Biochemist: What surface does this minibinder cover on its target, a YlxR domain-containing protein from Bacillota?

The target sequence is: MKVRKVPLRKCVGCQESFPKADLLRVVLTPEGHIELDMRGKMNGRGAYLCRQLSCLQTARKRKSLERALKTSIPDDVYEKLEESMPREAGSVAKPDV

The starting binder, 92 residues long, is: SEEERQLRAALEVITYIMRNRVGPEETIELVRRVLRRVEHPEIRRLFRRLLRAARRAAREGGDEKAYEALINFRHAVFHRTREVIEEEYEGQ

A model of the two together, with the target as the first chain:
């Protein structure tokens, strides 16, 4: 059986590897800005995360983005990244469900 | 335990779906198989929601928003299933 190769990248939050097309890329741009690269076309050093807020939060706790991007990341930048994370319609389940 | 075995099987299925970018129709079939085996109430509820998202994406073929919602929700299901296994069976 011919296996079609799907390019995988590791999520820096959960450390699992998934198709690059289904991950979010966080970019340190040449201008020094840290942004979500929704289409994967921005210039700069990148790191990948699952489309799951908890992966960003885990990466924040463990400083995985700082290591991958080789830069410090202020709290207000993390807050903007968290607000920019895409959400599935209806969002992730809340604790009281 | 049997519950742990059921949950790990569910985790394998969602991982397979994600890593192979399984389409909505095959996702429906795989998720229905999970729902026949898994008894954990919260994980069943998540997989039922995944089933609804896959059915919507299959009905609305070519709708990028329906497909993106399916992709995003697959991440949520994967992570919650893994968390439940870790919390209940892998220690703290």
């Amino acid at each position: 059986m011919k296996v079609r190769k799907v390019p995988l990248r590791k999520c820096v939050g959960c450390q699992e590897s998934f198709p690059k097309a289904d991950l979010l890329r966080v970019v340190l741009t040449p201008e020094g800005h840290i942004e979500l690269d929704m289409r994967g076309k921005m210039n700069g050093r990148g790191a990948y995360l699952c489309r799951q807020l908890s992966c960003l939060q885990t990466a924040r706790k463990r400083k995985s983005l700082e290591r991958a991007l080789k830069t410090s990341i202020p709290d207000d930048v993390y807050e903007k990244l968290e607000e920019s994370m895409p959400r599935e319609a209806g969002s992730v389940a809340k604790p009281d469900v | 335990s049997e519950e742990e075995r059921q949950l790990r099987a569910a985790l394998e299925v969602i991982t397979y779906i994600m890593r192979n970018r399984v389409g909505p129709e095959e996702t429906i079939e795989l998720v229905r198989r999970v729902l026949r085996r898994v008894e954990h109430p919260e994980i069943r509820r998540l997989f039922r929601r995944l089933l609804r998202a896959a059915r919507r994406a299959a009905r609305e073929g070519g709708d990028e928003k329906a497909y993106e919602a399916l992709i995003n929700f697959r991440h949520a299901v994967f992570h919650r299933t893994r968390e439940v296994i870790e919390e209940e069976y892998e220690g703290q």

Structural biologist: It covers a short strand and the neighboring loops and helical turns, where hydrophobic side chains lie among charged ones. The binder meets this surface mainly with its fourth helix, along with the end of its first helix and the loop that follows. All the structures and outcomes are computed rather than measured, with each change in binding reflecting how a structure prediction model scores that variant's interface.

Biochemist: Each round mutates the running best, initially the starting binder. What does Arg82Val do in the fourth helix?

Structural biologist: It is expected to reduce affinity. Arginine lies against the target's Glu16, forms a salt bridge with it, and hydrogen bonds to the backbone of target Cys14. Valine, short and uncharged, keeps no steady contact. The binder's Arg21 and His75 also lose their packing against target Asp22 and Arg51, respectively.

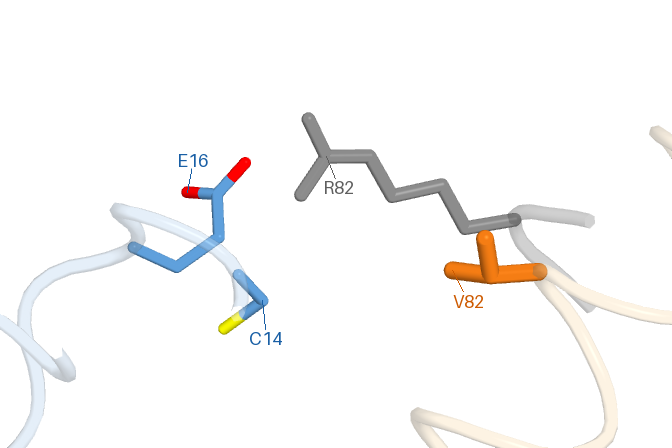
Arg82Val near target Cys14 and Glu16, with the old side chain in gray, the new one in orange and target residues in blue. Dashes in these pictures mark polar contacts in a single prediction; the description keeps to bonds found in a majority of the models.

Biochemist: What about Ile71Val, earlier in that helix?

Structural biologist: The score is essentially unchanged. Both side chains rest against the target's Asp22, so isoleucine's extra carbon seems dispensable for that contact. With nothing gained, the running best keeps isoleucine.

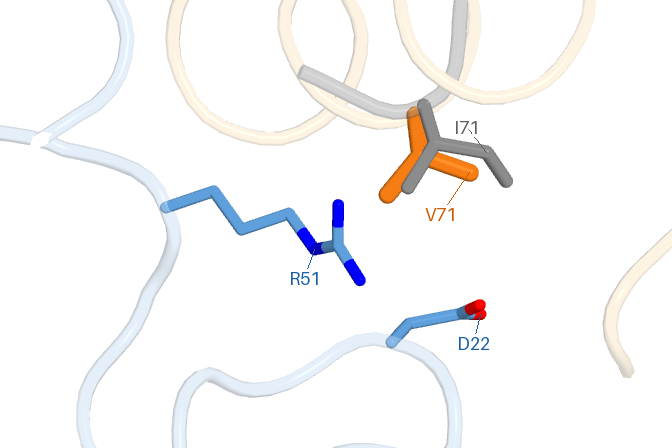
Ile71Val with target Asp22 and Arg51.

Biochemist: And Arg45Lys, in the binder's third helix?

Structural biologist: It is expected neither to help nor to hurt. Neither residue has a lasting contact with the target, and the positive charge is preserved, so the interface probably notices little. Arginine stays.

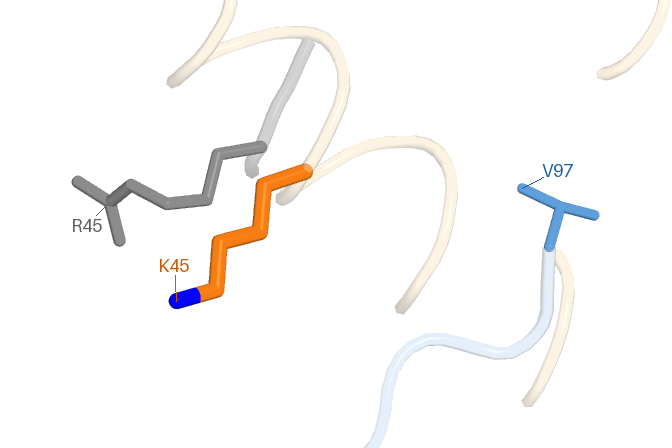
Arg45Lys, shown with target Val97.

Biochemist: Back in the fourth helix, how does Phe78Leu fare?

Structural biologist: It is far inferior by the score. Phenylalanine lies against the target's Glu16 and Phe18, and with leucine the binder can no longer be placed reliably. Leucine is hydrophobic too, which suggests that the ring's breadth or flat shape matters here.

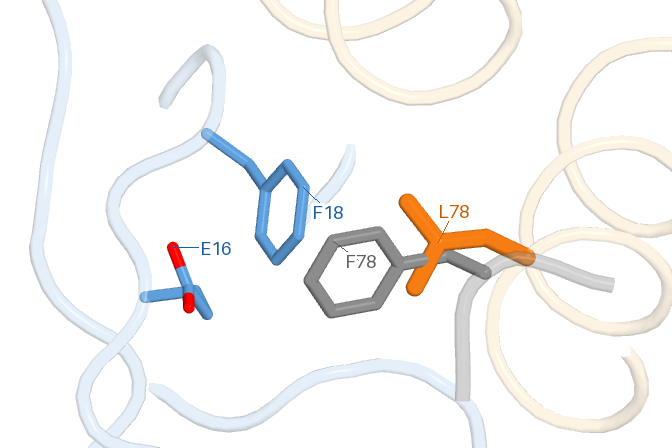
Phe78Leu beside target Glu16 and Phe18.

Biochemist: What happens with Asn72Lys, on the same helix?

Structural biologist: That is expected to hurt badly. Asparagine hydrogen bonds to the target's Arg51, whereas the lysine variant has no dependable binding arrangement. Lysine cannot accept a hydrogen bond as the amide does, and it would bring a positive charge toward the arginine. Either could contribute.

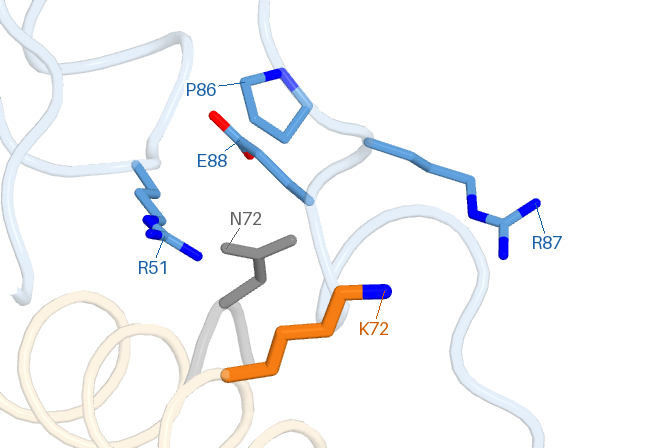
Asn72Lys with target Arg51, Pro86, Arg87 and Glu88.

Biochemist: Suppose the binder takes an aromatic ring at position 82, with Arg82Tyr.

Structural biologist: Predicted affinity falls sharply. The binder's placement becomes uncertain, so tyrosine's contacts cannot be described. It lacks the charge that pairs arginine with target Glu16, a plausible part of the cost.

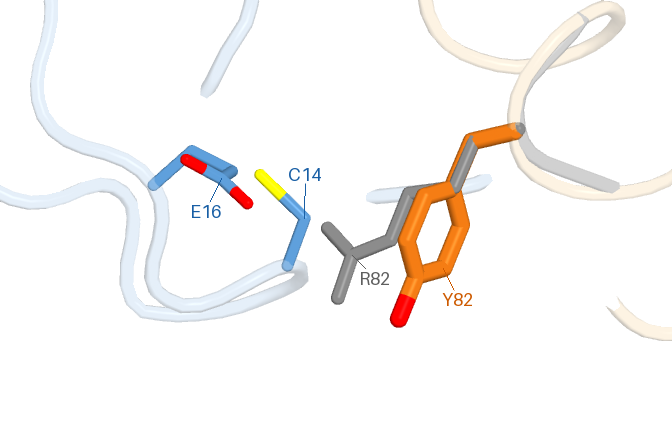
Arg82Tyr laid onto the earlier design's pose, with target Cys14 and Glu16.

Biochemist: How about Met18Trp, in the first helix?

Structural biologist: By the score, it is much inferior to the running best. Methionine nestles against the target's Phe18, but tryptophan leaves the predicted complex in doubt. A slender, flexible chain may fit where a rigid double ring cannot.

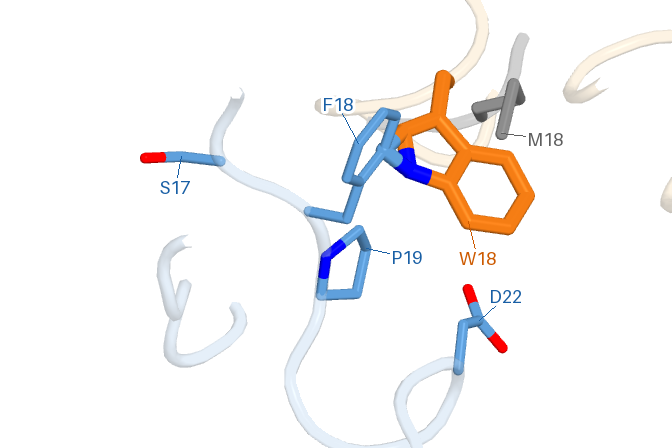
Met18Trp near target Ser17, Phe18, Pro19 and Asp22.

Biochemist: And Phe73Trp, in the fourth helix?

Structural biologist: This mutation is expected to enhance affinity greatly, and it is carried forward into the running best. Phenylalanine has no consistent contact with the target, while tryptophan reaches Ala89, in a loop near the target's C terminus. The backbone of binder Ala76 also gains a hydrogen bond to target Gln52. The larger ring seems to extend the interface by spanning a gap to a small nonpolar residue.

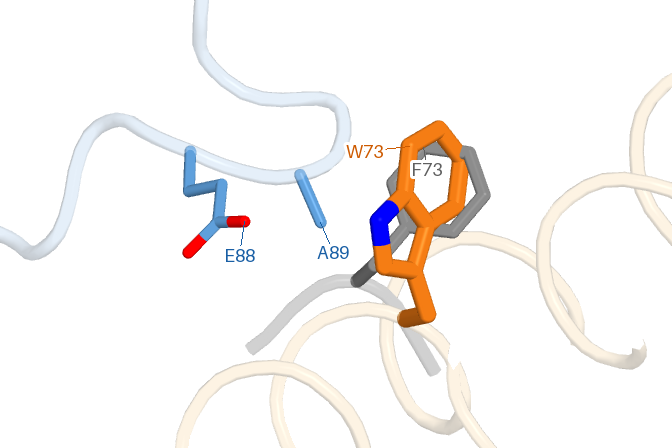
Phe73Trp with target Glu88 and Ala89.

Biochemist: With Trp73 in the binder, what does the nearby His75Phe do?

Structural biologist: It is superior by the score and becomes the running best. Histidine hydrogen bonds to the backbone of target Asp22 and leans on target Cys50 and Arg51. Phenylalanine gives up the bond but keeps that packing, and it also fits against the target's Phe18, Asp22, Leu23 and Gln52. Filling this partly hydrophobic site with a nonpolar ring apparently outweighs the lost polar interaction.

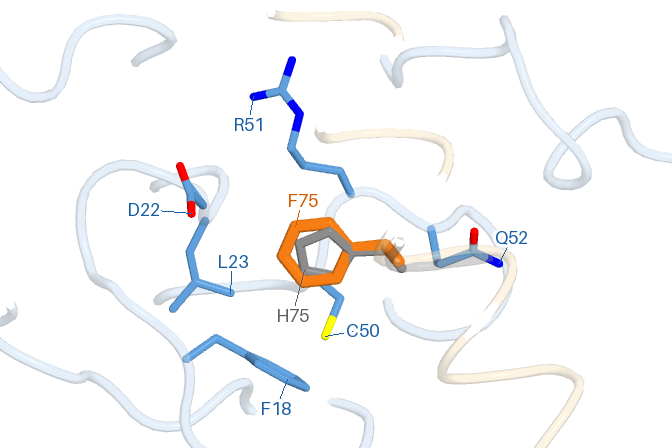
His75Phe among target Phe18, Asp22, Leu23, Cys50, Arg51 and Gln52.

Biochemist: On that background, how does Ile71Asp compare?

Structural biologist: It is expected to reduce affinity substantially. Where isoleucine sits against the target's Asp22, the mutation puts one negative charge close to another. Repulsion is the likely problem, and it would explain why the neutral valine is tolerated in the earlier round.

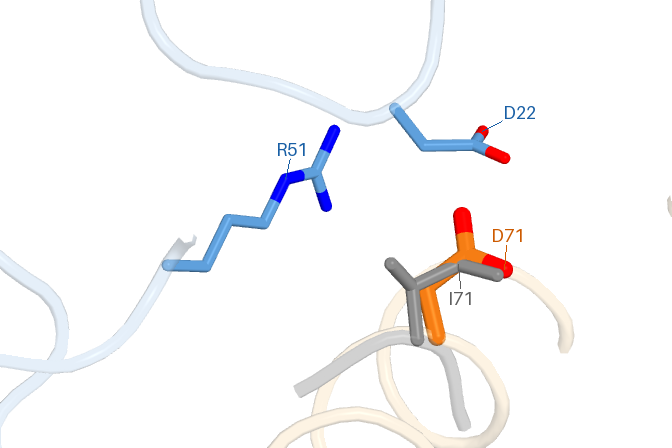
Ile71Asp beside target Asp22 and Arg51.

Biochemist: What about Arg21Tyr, in the loop after the binder's first helix?

Structural biologist: The variant is far inferior by the score. Both residues lie against the target's Val6, Pro19 and Asp22, but the salt bridge to that aspartate becomes a hydrogen bond from an uncharged side chain. Since the packing partners are the same, the charge looks like the important feature.

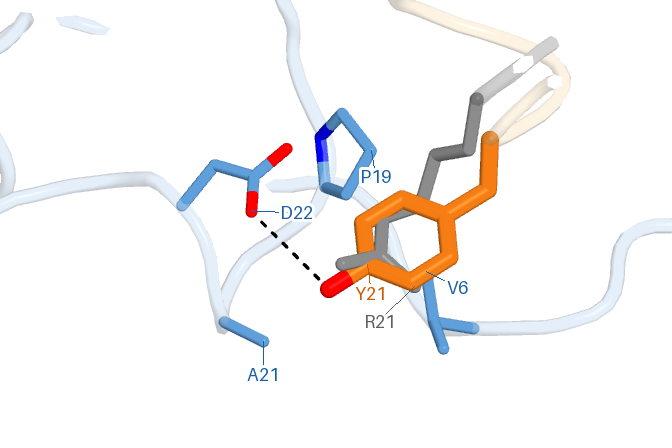
Arg21Tyr with target Val6, Pro19, Ala21 and Asp22.

Biochemist: How does the round with Arg82Leu go?

Structural biologist: Leucine is expected to hurt considerably. In the running best, the binder's Arg82 no longer bonds to target Cys14, but it retains the salt bridge to target Glu16. With leucine, no trustworthy complex emerges. A purely hydrocarbon side chain presumably cannot stand in for that charge pair.

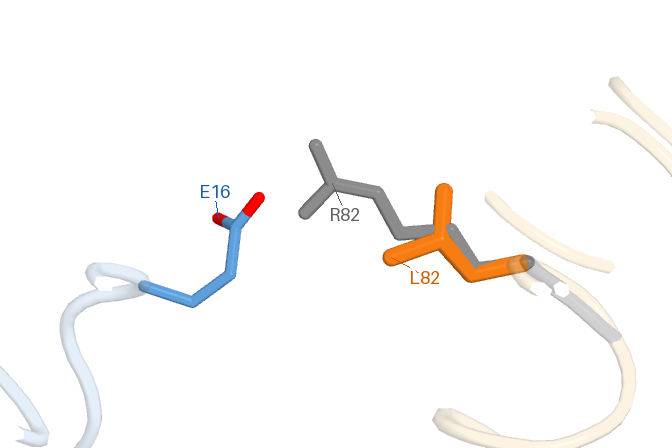
Arg82Leu superimposed on the earlier design's pose, with target Glu16.

Biochemist: And if the binder's position 75 changes again, with Phe75Val?

Structural biologist: A large reduction in affinity is expected. Valine only grazes the target's Cys50, Arg51 and Gln52, and it loses the ring's contacts with target Phe18, Asp22 and Leu23. The binder's His79 also comes away from target Cys50. Although nonpolar, valine is probably too short to fill the site.

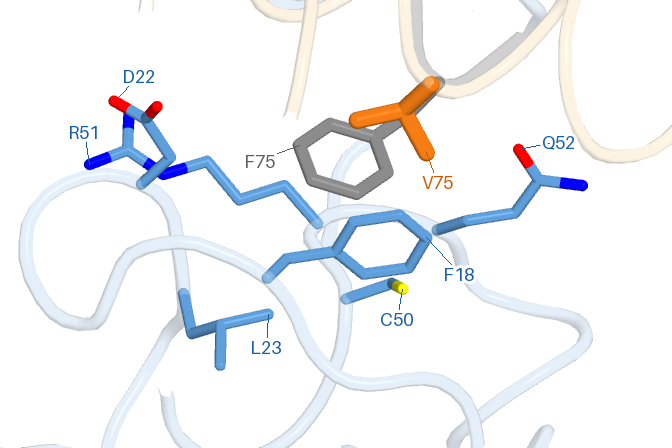
Phe75Val among target Phe18, Asp22, Leu23, Cys50, Arg51 and Gln52.

Biochemist: What does Asn20Gln do, at the end of the first helix?

Structural biologist: It scores about level with the running best. Asparagine just brushes the target's Val6, and the longer glutamine makes similarly faint contact with target Arg4 and Val6. This looks like the rim of the interface, where lengthening an amide matters little. The mutation is not kept.

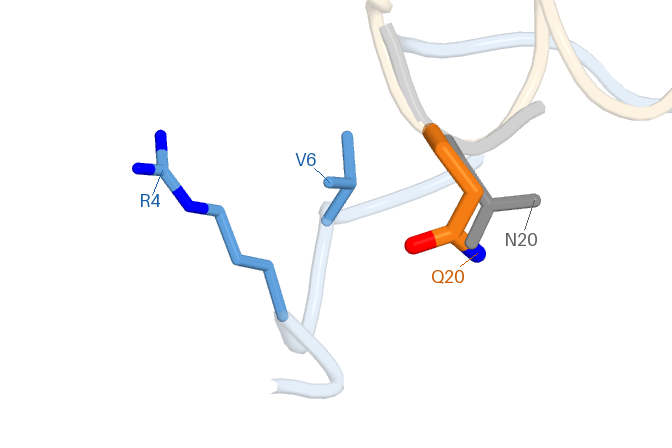
Asn20Gln near target Arg4 and Val6.

Biochemist: What is the prediction for Phe78Asn?

Structural biologist: It is expected to hurt a great deal. A small polar amide replaces the ring that covers target Glu16 and Phe18, and the binder's position becomes unclear. Taken with the leucine result, this suggests that the target's strand favors a broad aromatic surface here.

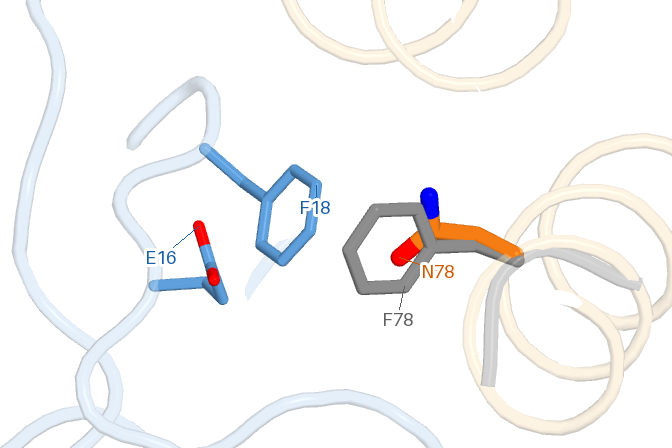
Phe78Asn laid onto the earlier design's pose, with target Glu16 and Phe18.

Biochemist: And Arg82Thr, which puts a hydroxyl group at that position?

Structural biologist: By the score it is far inferior, and there is no reliable docked structure. Threonine has neither arginine's reach nor its charge for pairing with target Glu16. Valine, tyrosine, leucine and threonine all forfeit that salt bridge, which may be their common weakness. The contacts do not explain why valine's penalty is milder.

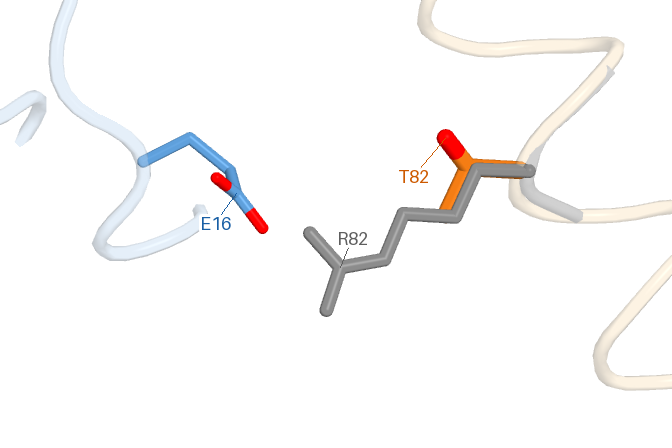
Arg82Thr overlaid on the earlier design's pose, with target Glu16.

Biochemist: How does Phe75Asn compare with the running best?

Structural biologist: It is expected to reduce affinity markedly. The ring's extensive packing shrinks to glancing contact with the target's Cys50, Arg51 and Gln52. Binder Arg82 regains its hydrogen bond to the backbone of target Cys14, but binder Ile71 loses its packing against target Asp22. As with valine, the small side chain seems to leave the site underfilled.

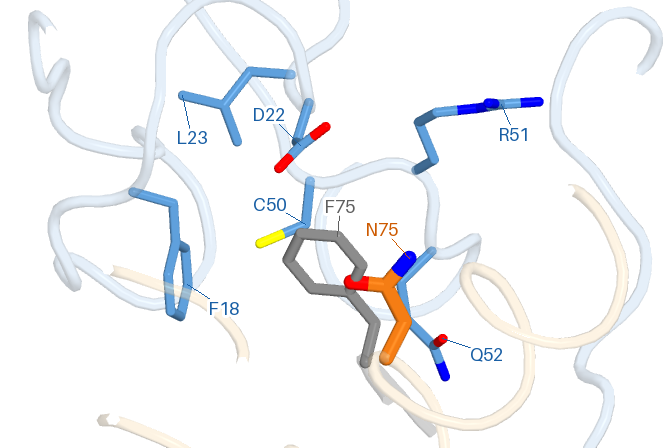
Phe75Asn with target Phe18, Asp22, Leu23, Cys50, Arg51 and Gln52.

Biochemist: What about the next residue along the binder, with Ala76His?

Structural biologist: No appreciable change in affinity is expected. Alanine and histidine both rest against the target's Ala89. There appears to be room for the larger side chain, but it finds no new partner, and alanine stays.

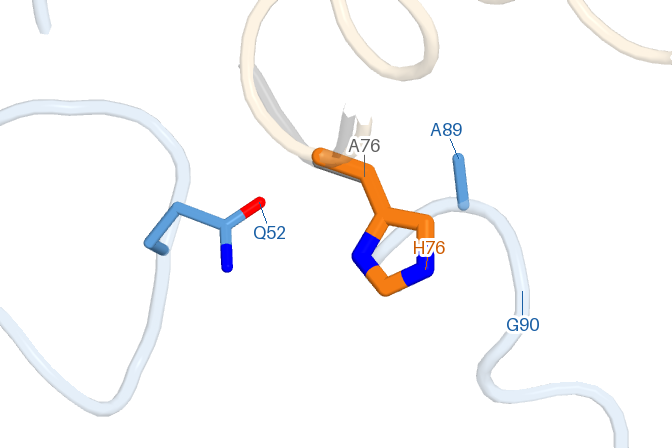
Ala76His near target Gln52, Ala89 and Gly90.

Biochemist: And Phe75Lys?

Structural biologist: That variant is much inferior by the score, and its placement on the target is too uncertain to interpret. Lysine is long, but it lacks the ring's flat face. It would also carry a positive charge toward the target's hydrophobic Phe18 and Leu23 and its like-charged Arg51, probably a poor match despite the nearby target Asp22.

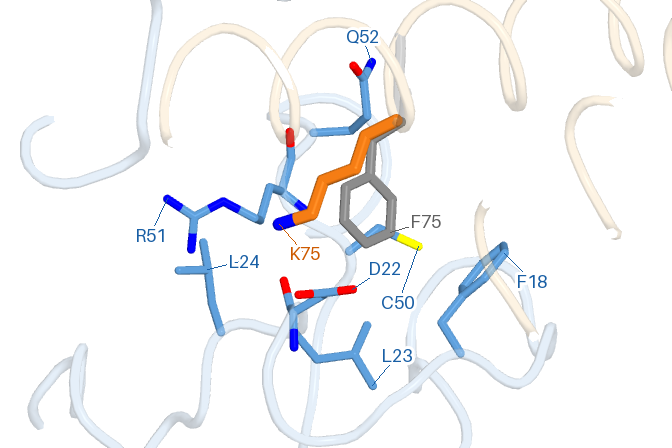
Phe75Lys laid onto the earlier design's pose, with target Phe18, Asp22, Leu23, Leu24, Cys50, Arg51 and Gln52.

Biochemist: Which design comes out best overall?

Structural biologist: The one carrying Phe73Trp and His75Phe. It is far superior to the starting binder by the score, and its interface is predicted with confidence.

Its sequence is: SEEERQLRAALEVITYIMRNRVGPEETIELVRRVLRRVEHPEIRRLFRRLLRAARRAAREGGDEKAYEALINWRFAVFHRTREVIEEEYEGQ

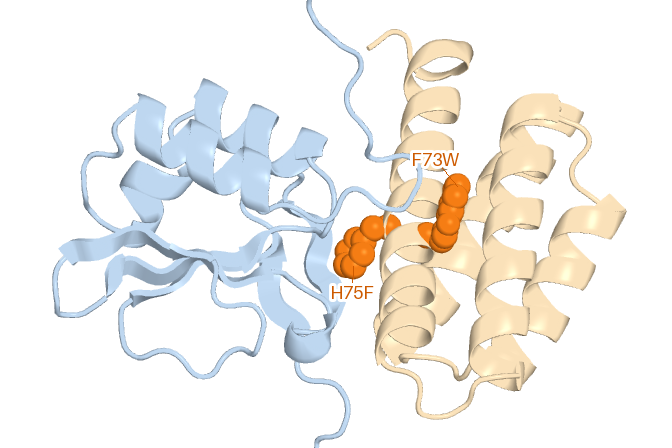
The whole final complex, with the target in pale blue, the binder in pale orange and the side chains that differ from the start as orange spheres.

Biochemist: So what does this target want from a binder?

Structural biologist: The predictions favor an aromatic face on the binder's fourth helix: Trp73 reaching target Ala89, Phe75 filling the site around target Phe18, Leu23 and Cys50, and Phe78 covering target Glu16 and Phe18. Around those rings they favor complementary polar groups, with binder Arg21 and Arg82 pairing with target Asp22 and Glu16, respectively, and binder Asn72 hydrogen bonding to target Arg51.

Modest hydrophobic side chains suit two other binder positions: methionine at 18, and isoleucine or valine at 71. The binder's Arg19 also pairs with target Glu16, and its His79 lies against target Cys14, Cys50 and Gln52, although no mutation tests either.

In the binder, the predictions argue against replacing the rings at 75 and 78 with nonaromatic side chains, removing the positive charge at 21 or 82, or putting a bulky tryptophan at 18. They also disfavor like charges facing the target, whether aspartate at 71 or lysine at 72.